The target is a DUF5615 domain-containing protein from Verrucomicrobiae.

Target sequence: MSELCLHLDEDAEAHALVRALRDRGVDVTTTSEEGLVEVSDEGQLDWAAAAGRVLLTYNAADFCRLHANRIQTGRHHAGIIVAEQQRLPVGELMRRVLRIRARLSAEVMRDRIEFLNRW

Starting nanobody, numbered sequentially along the chain like the target: EVQLQASGGGLVQAGGSLRLSCAASRSLSEFLNFGWYRQAPGKQRELVASIDSDGDTYYPDSVKGRFAISRDNAENTVYLQMNSLKPEDTAVYYCNTLTWSVRDFWGQGTQVTVSS

Computed backbone of the complex, before any changes:
């Protein structure tokens, strides 16, 4: 069972969150650091899947659509976590991400979408 | 060891203002965020303001536009400015911080009483 590695979409890569995740030992990449700012949402998901990373995003509409399409067509992804567009305090965001990481492995997250407001 | 000292509570008439202070025993840069919580008798403790290391703030609708959180890194102090106070703001107010490892530390409470 492998621990989650995260890829943070451009809208989710606030410095406080990235630092807090890394200080907790979470393996994190960001869209900006990987040079992916010009890459489409589908390209982000593909990149994250190839890297074995669960994608964290605030863009529920686009990534729910991408998830549903992949399930329907037999395509795959490495997992998606959707955060609420209206900002949780960073501490609450961290608590929920860490709960997911504690309960779900990278293998379990494959082809799965999780919503932080349920954690 | 982290210590938080909250102060500035008191009795104020409705419509008035108070400023609460929370002095930290360490540099504010050692923390992910700071928050102010309140608890009225018979009620659950609720978050009323937070500020993170990026300076992003959060307020619930019940206080948005009336309360403002800020910090002074030079004084290792976080403030809560409370304006247009209402009797329902009466509570014990607590400051809280999280380390970068998401460990909680709490200050002792300070009583705010708003008379009608």
């Amino acid at each position: 069972m492998s621990e989650l590695c995260l890829h943070l979409d451009e809208d989710a890569e606030a410095h406080a969150l990235v630092r807090a995740l890394r200080d907790r030992g979470v393996d994190v990449t960001t869209t900006s650091e990987e040079g992916l700012v010009e890459v489409s949402d589908e390209g982000q998901l593909d990149w994250a899947a190839a890297a074995g990373r669960v994608l964290l995003t605030y863009n529920a509409a686009d990534f729910c659509r991408l998830h549903a399409n992949r399930i329907q067509t037999g395509r795959h992804h490495a997992g998606i976590i959707v955060a609420e567009q209206q900002r949780l305090p960073v501490g609450e965001l961290m608590r929920r991400v860490l709960r997911i990481r504690a309960r779900l492995s990278a293998e379990v997250m494959r082809d799965r979408i999780e919503f932080l407001n349920r954690w | 060891e982290v210590q938080l000292q909250a102060s500035g509570g008191g009795l104020v008439q409705a419509g008035g203002s108070l400023r609460l202070s929370c002095a930290a025993s360490r540099s504010l840069s050692e923390f992910l965020n700071f928050g102010w919580y309140r608890q009225a008798p018979g009620k659950q403790r609720e978050l009323v303001a937070s500020i993170d290391s990026d300076g992003d703030t959060y307020y619930p609708d019940s206080v948005k536009g009336r309360f403002a959180i800020s910090r002074d890194n030079a004084e290792n102090t976080v403030y809560l400015q409370m304006n247009s106070l209402k009797p329902e703001d009466t509570a014990v107010y607590y400051c809280n911080t999280l380390t970068w490892s998401v460990r909680d530390f709490w200050g002792q409470g300070t009583q705010v009483t708003v008379s009608s």

The structures and binding effects described here are plausible, but all are computed and none is measured.

The first variant combines S50W in CDR2 with W100L in CDR3, and computed binding goes down sharply. In the starting design, our baseline, W100 lies across the target's helical residues A16, R19, A20 and D23, while S50 just grazes the target's P89. Leucine would cover less of that helix, and tryptophan may be too large at 50. The variant has no reliable docked structure, so either could be responsible.

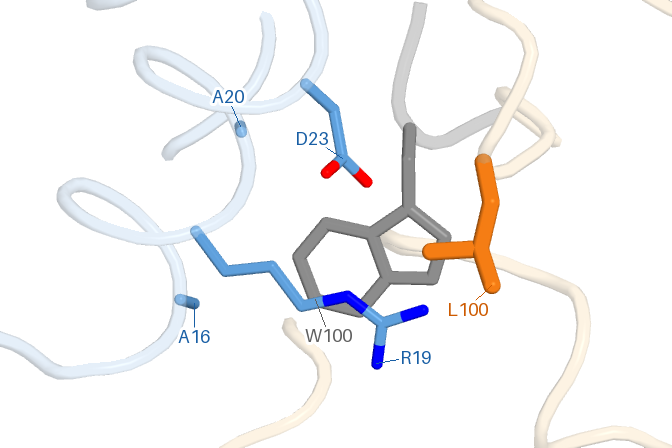
W100L, overlaid on the baseline pose near target A16, R19, A20 and D23, with the old side chain gray, the new one orange and target residues blue. In every panel, a dashed line is a polar contact in that particular model; the description keeps to bonds found in a majority of the models.

With N33W and S101D, the nanobody is predicted to bind far worse. Baseline N33, in CDR1, rests against the target's V90, and S101, in CDR3, brushes its R24. An aspartate might pair with that arginine, but it would also be near the target's acidic D23, and tryptophan needs much more room than asparagine. No convincing complex emerges to test either idea.

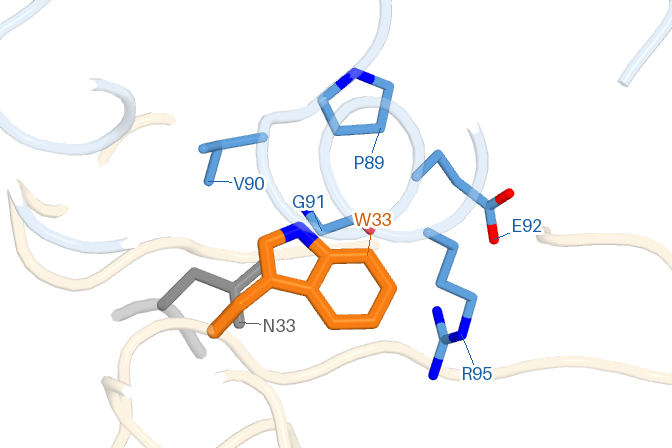
N33W with target P89, V90, G91, E92 and R95.

L32I with D104T greatly reduces predicted binding. L32 in CDR1 makes nonpolar contacts with the target's A16, A20 and V90, and D104 in CDR3 forms a salt bridge to its R95. Threonine cannot supply that charge, and isoleucine branches closer to the backbone than leucine, which could spoil the fit. The variant's placement is too uncertain to say which matters more.

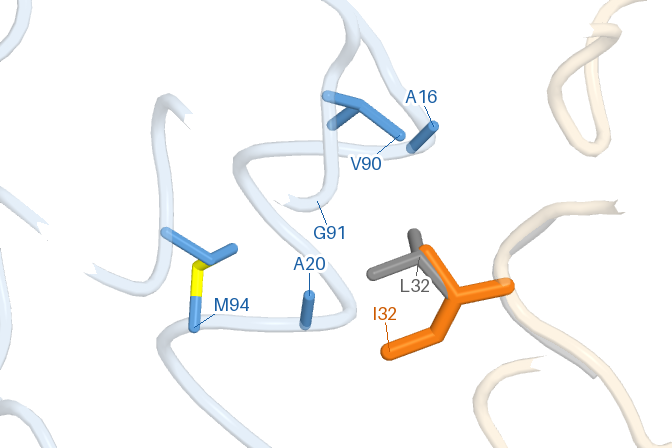
L32I, overlaid on the baseline pose beside target A16, A20, V90, G91 and M94.

Pairing S29Y with D104P also sends computed binding steeply down. S29 in CDR1 has no persistent contact to lose. Proline at 104 removes the charge facing the target's R95 and restricts the backbone at the base of CDR3. That makes it a reasonable suspect, although without a dependable pose the tyrosine cannot be cleared.

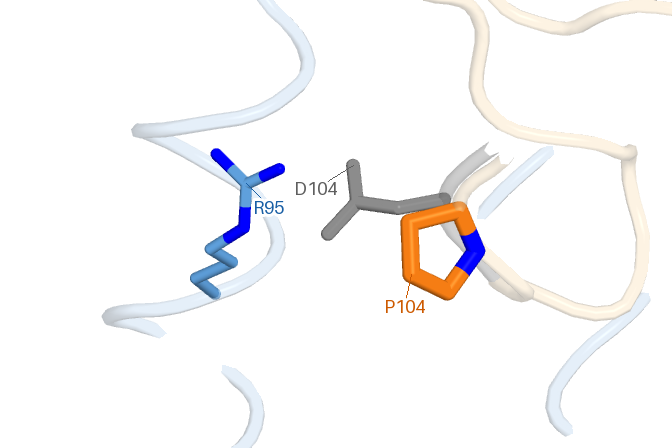
D104P, overlaid on the baseline pose next to target R95.

Two neighboring CDR2 mutations, D52L and S53N, give a variant predicted to bind much worse, with no settled position on the target. Baseline D52 sits against the target's V90, and S53 lightly touches its A16. Leucine looks a natural partner for valine, so the contacts alone do not explain this. Perhaps the small polar residues shape the turn that lets the nanobody's D54 hydrogen-bond to the target backbone at H15 and A16.

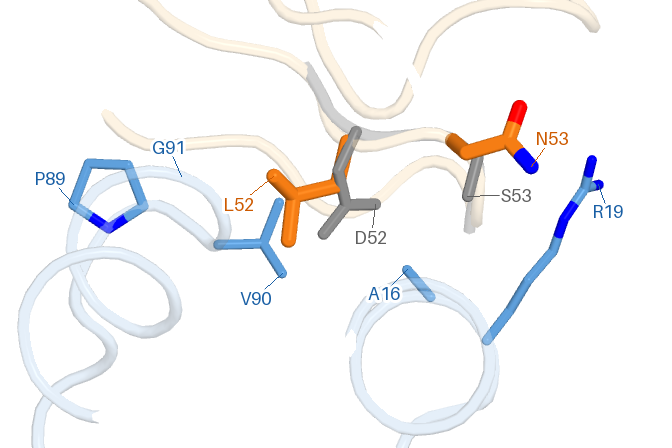
D52L and S53N, overlaid on the baseline pose with target A16, R19, P89, V90 and G91.

For L32Y plus S50R, predicted binding is severely reduced. L32 bridges the target's A16 and A20 on one helix and V90 on another, a space that may not accept a tyrosine ring. Arginine meanwhile puts a long, charged side chain where serine only skims the target's P89. Crowding is plausible at both sites, though no trustworthy model of the complex confirms it.

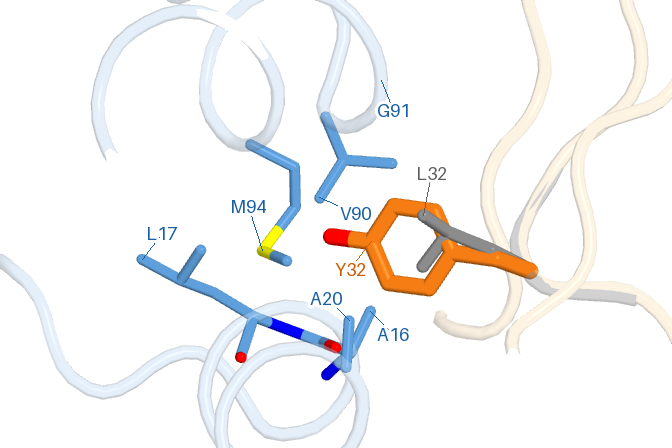
L32Y, overlaid on the baseline pose among target A16, L17, A20, V90, G91 and M94.

Computed binding drops a long way with W100Q and S101Q, and the docking becomes unreliable. Glutamine can make hydrogen bonds, but it lacks the broad face that W100 presents to the target helix from A16 to D23. Losing that surface seems more serious than altering the light touch of S101 on the target's R24, though the two are not separated here.

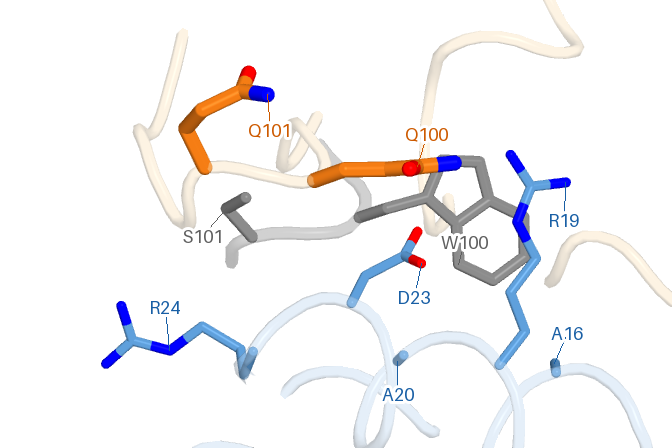
W100Q and S101Q, overlaid on the baseline pose along target A16, R19, A20, D23 and R24.

The variant carrying W100Y and V102Y is predicted to bind far worse. Tyrosine preserves an aromatic ring at 100, whereas at 102 it replaces a compact valine resting on the target's M94 with something much longer and rigid. The second is the more drastic change, but there is no credible bound structure in which to look for a clash.

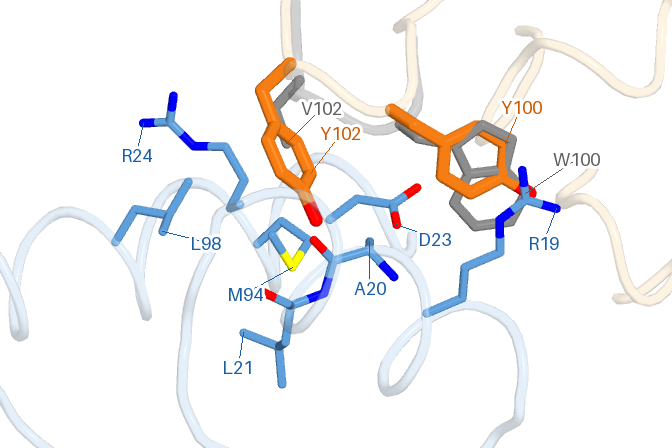
V102Y and W100Y, overlaid on the baseline pose near target R19, A20, L21, D23, R24, M94 and L98.

When W100Y is paired with S29Q instead, computed binding goes up. Y100 gives up the tryptophan's contact with the target's A16 but still lies on R19, A20 and D23, and Q29 reaches just far enough to brush the target's R19. A tyrosine ring suits this stretch of small and charged residues, offering a flat face with a polar edge. The gain cannot be assigned to either mutation, but tyrosine is evidently acceptable at 100, which casts suspicion on V102Y in the previous variant. Both mutations enter the baseline.

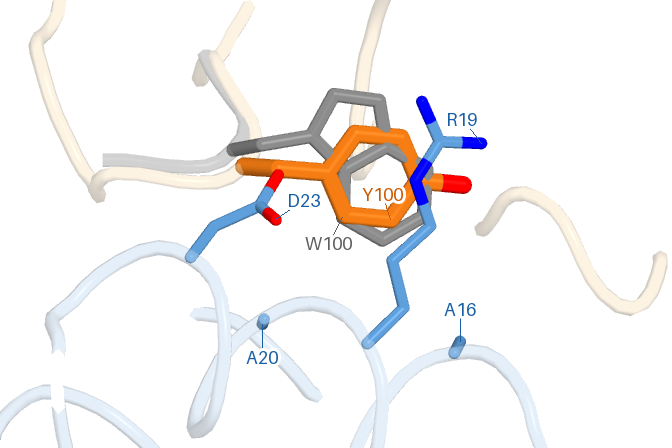
W100Y with target A16, R19, A20 and D23.

Y58P and Y100R together leave predicted binding greatly reduced. Y58 in CDR2 leans on the target's P89, a familiar pairing of aromatic ring and proline. Proline at 58 removes that ring and may distort the strand, while arginine at 100 brings a positive charge toward the target's R19 as well as its D23. With both rings gone, the nanobody finds no well-defined position.

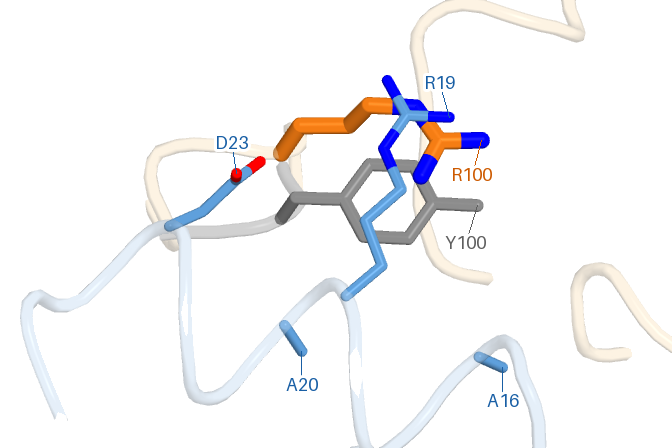
Y100R, overlaid on the baseline pose by target A16, R19, A20 and D23.

With Y58M and Y100F, the design is predicted to bind worse. F100 meets the same target residues as tyrosine, R19, A20 and D23, and M58 keeps the contact with the target's P89 while spreading to Q86 and L88. Wider contact is therefore no guarantee of a gain. The cost may lie in the missing hydroxyl at 100 or in exchanging a ring for a flexible chain at 58.

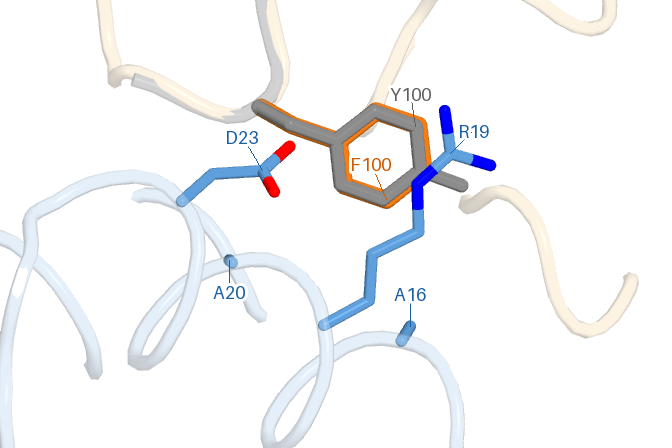
Y100F with target A16, R19, A20 and D23.

N33T with S101R improves predicted binding. Serine at 101 already donates or accepts a backbone hydrogen bond with the target's R24 in this baseline; arginine retains it and also lays its side chain against D23 and R24. A positive charge suits the acidic D23, although no salt bridge is seen. T33 only grazes the target's V90 and G91, where asparagine pressed on V90. The added contact makes R101 the more obvious explanation, but T33 may contribute, and both are carried forward.

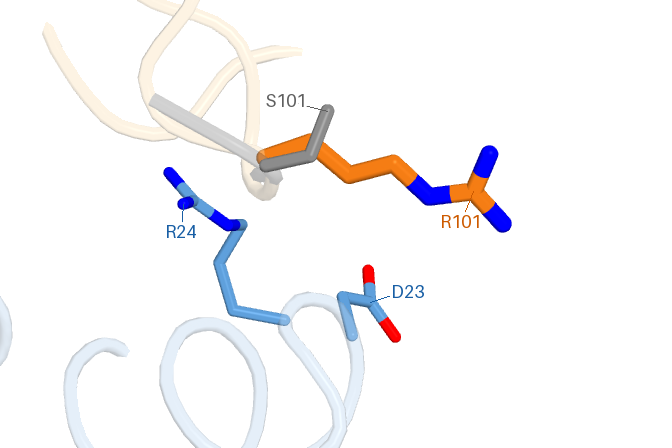
S101R with target D23 and R24.

Next come D56Y and Y100S, and computed binding falls heavily. The nanobody adopts a different pose. Y56 in CDR2 touches the target's R87, where aspartate had no stable partner, and S100 has only a backbone hydrogen bond to the target's R19 in place of the ring's contact with R19, A20 and D23. My reading is that the ring helps fix the orientation, although the new tyrosine could also favor the shift.

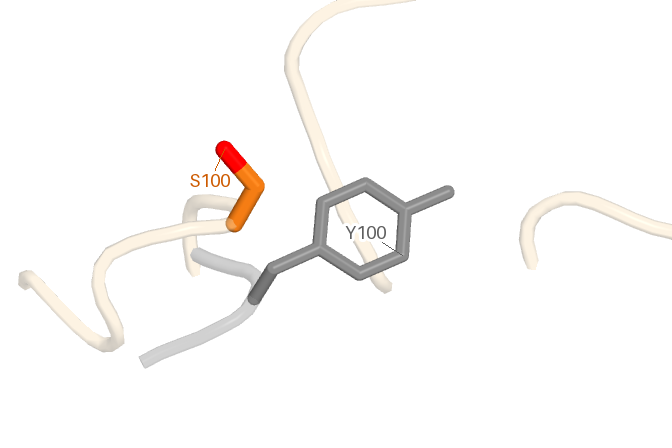
Y100S, with the previous nanobody overlaid on the new pose and no target residue near enough to draw.

A variant with D52Y and V102F is predicted to bind much worse and cannot be placed with confidence. Each mutation puts an aromatic ring where a short side chain already meets the target, D52 at V90 and V102 at M94. Both rings may simply be too bulky, which at 102 would agree with the earlier V102Y result.

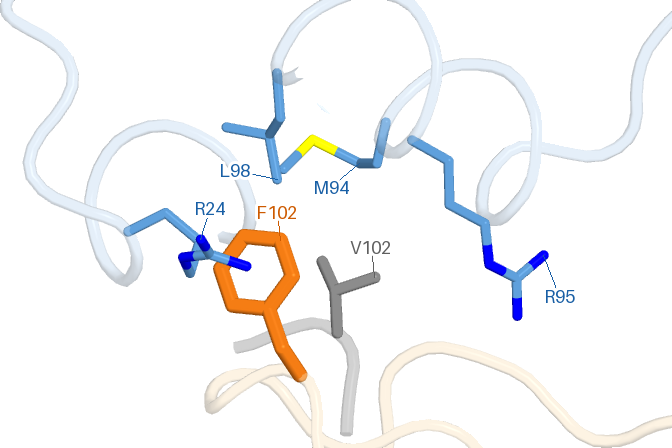
V102F, overlaid on the baseline pose near target R24, M94, R95 and L98.

Predicted binding is sharply reduced by L32H and R101S. Histidine brings a polar ring to the nonpolar patch formed by the target's A16, A20 and V90, and serine withdraws the arginine's reach across its D23 and R24. The complex is no longer well defined. Since earlier baselines dock with S101, the histidine is the likelier cause of that.

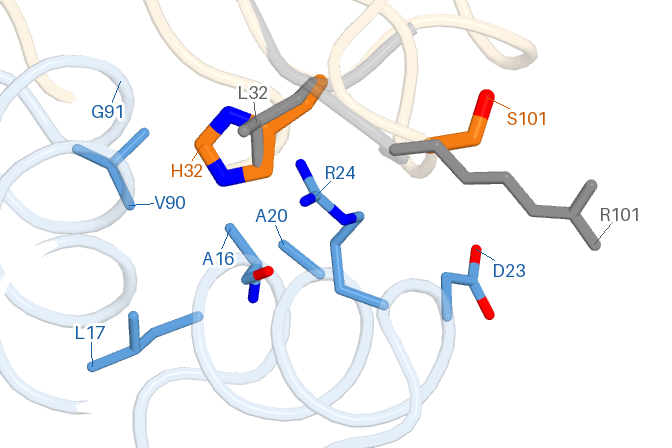
L32H and R101S, overlaid on the baseline pose with target A16, L17, A20, D23, R24, V90 and G91.

Combining Y58G and Y100L takes computed binding far down, again without a reliable pose. Glycine leaves no side chain to cover the target's P89, and leucine, though hydrophobic, cannot reproduce a flat ring against its R19, A20 and D23. Two separate parts of the interface are probably weakened at once.

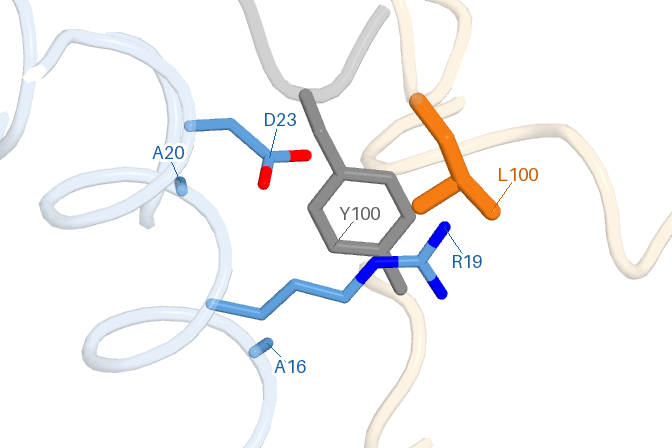
Y100L, overlaid on the baseline pose beside target A16, R19, A20 and D23.

With S50T and V102M, the nanobody is predicted to bind better. T50 grazes the target's P89 just as serine did, while M102 keeps valine's contact with M94 and extends to the target's R24 and G91. Methionine is long, unbranched and flexible, so it can plausibly settle between the two helices where the rigid rings may not fit. There are losses nearby: the nanobody's L98 leaves the target's G91, and R101 no longer lies against D23 and R24, though it hydrogen-bonds to both. The new contacts point to M102 without isolating it, and the pair joins the baseline.

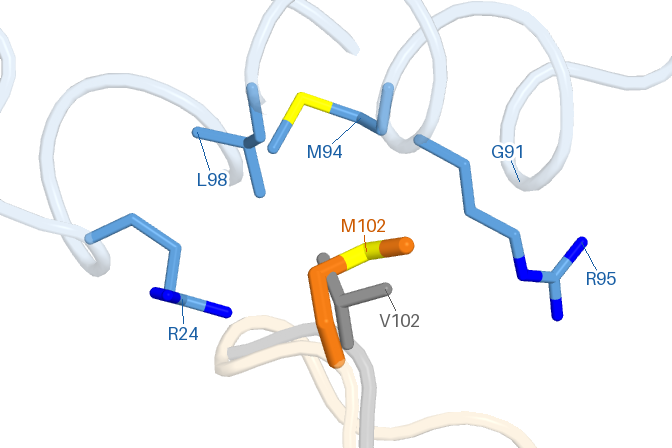
V102M with target R24, G91, M94, R95 and L98.

T33Y with R101S brings a large reduction in predicted binding. Y33 presses on the target's V90 and G91, which threonine only brushed, and M102 trades the target's G91 for R95. S101 preserves the backbone hydrogen bond to the target's R24 but loses the arginine's bond to the backbone of D23. The larger ring may displace M102, and the lost hydrogen bond may add to the cost.

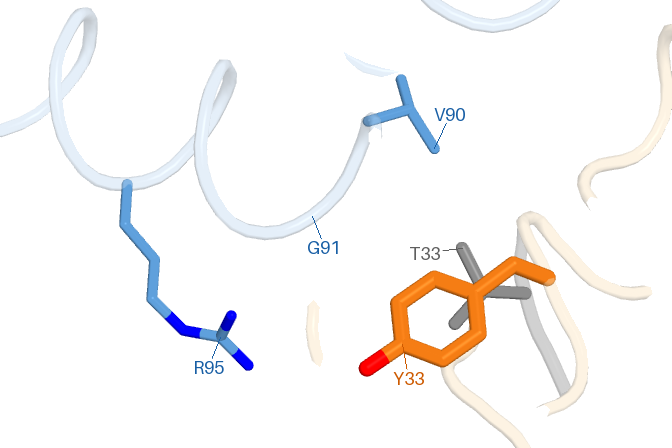
T33Y with target V90, G91 and R95.

For S53I and Y100V, computed binding goes down steeply and no dependable complex is obtained. Isoleucine adds bulk where serine just touches the target's A16, and valine is probably too short to span its R19, A20 and D23. This matches the other variants lacking a ring at 100, though each has a second mutation as well.

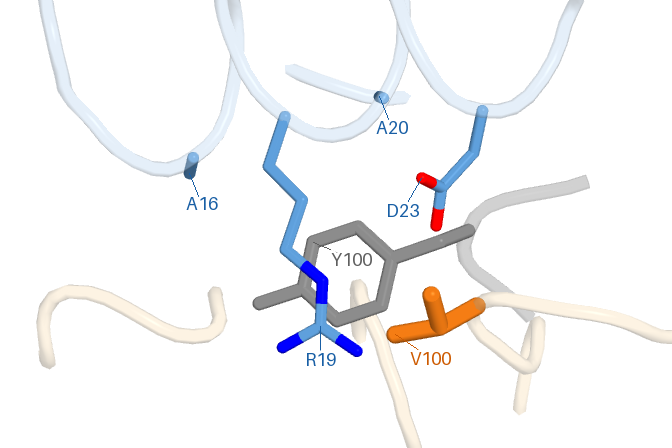
Y100V, overlaid on the baseline pose near target A16, R19, A20 and D23.

The best design is thus the baseline carrying S29Q, N33T, S50T, W100Y, S101R and V102M. It is predicted to bind far better than the starting nanobody, and its interface is modelled with confidence.

Final sequence: EVQLQASGGGLVQAGGSLRLSCAASRSLQEFLTFGWYRQAPGKQRELVATIDSDGDTYYPDSVKGRFAISRDNAENTVYLQMNSLKPEDTAVYYCNTLTYRMRDFWGQGTQVTVSS

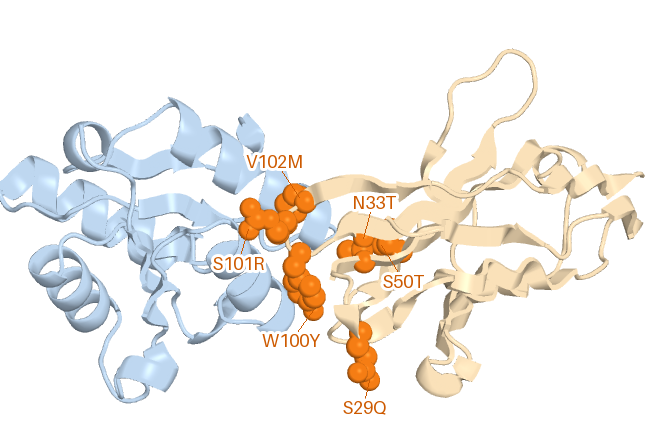
The final complex, with the target pale blue, the nanobody pale orange and side chains that differ from the start as orange spheres.

For this target, the predictions favor a binder that spans the helix running from H15 to R24 and the region from P89 to M94. In CDR3, that means an aromatic ring at 100, tyrosine in the best design, over the target's R19, A20 and D23; arginine at 101, hydrogen-bonding to D23 and R24; and a flexible methionine at 102, reaching R24, G91 and M94. Elsewhere they favor keeping the nanobody's L32 against the target's A16, A20 and V90, its D52 beside V90, its D54 bonded to the backbone of A16, and its Y58 on P89.

They also favor small side chains at nanobody positions 33, 50 and 53. The changes to avoid are losing the ring at 58 or 100, replacing L32, and putting rings at 33, 52 or 102. Both variants that replace D104 also fare badly in the predictions, although its salt bridge is not among the final design's main contacts. Because every variant changes two residues, these preferences are inferences from pairs, best supported where the same pattern recurs, as it does at position 100.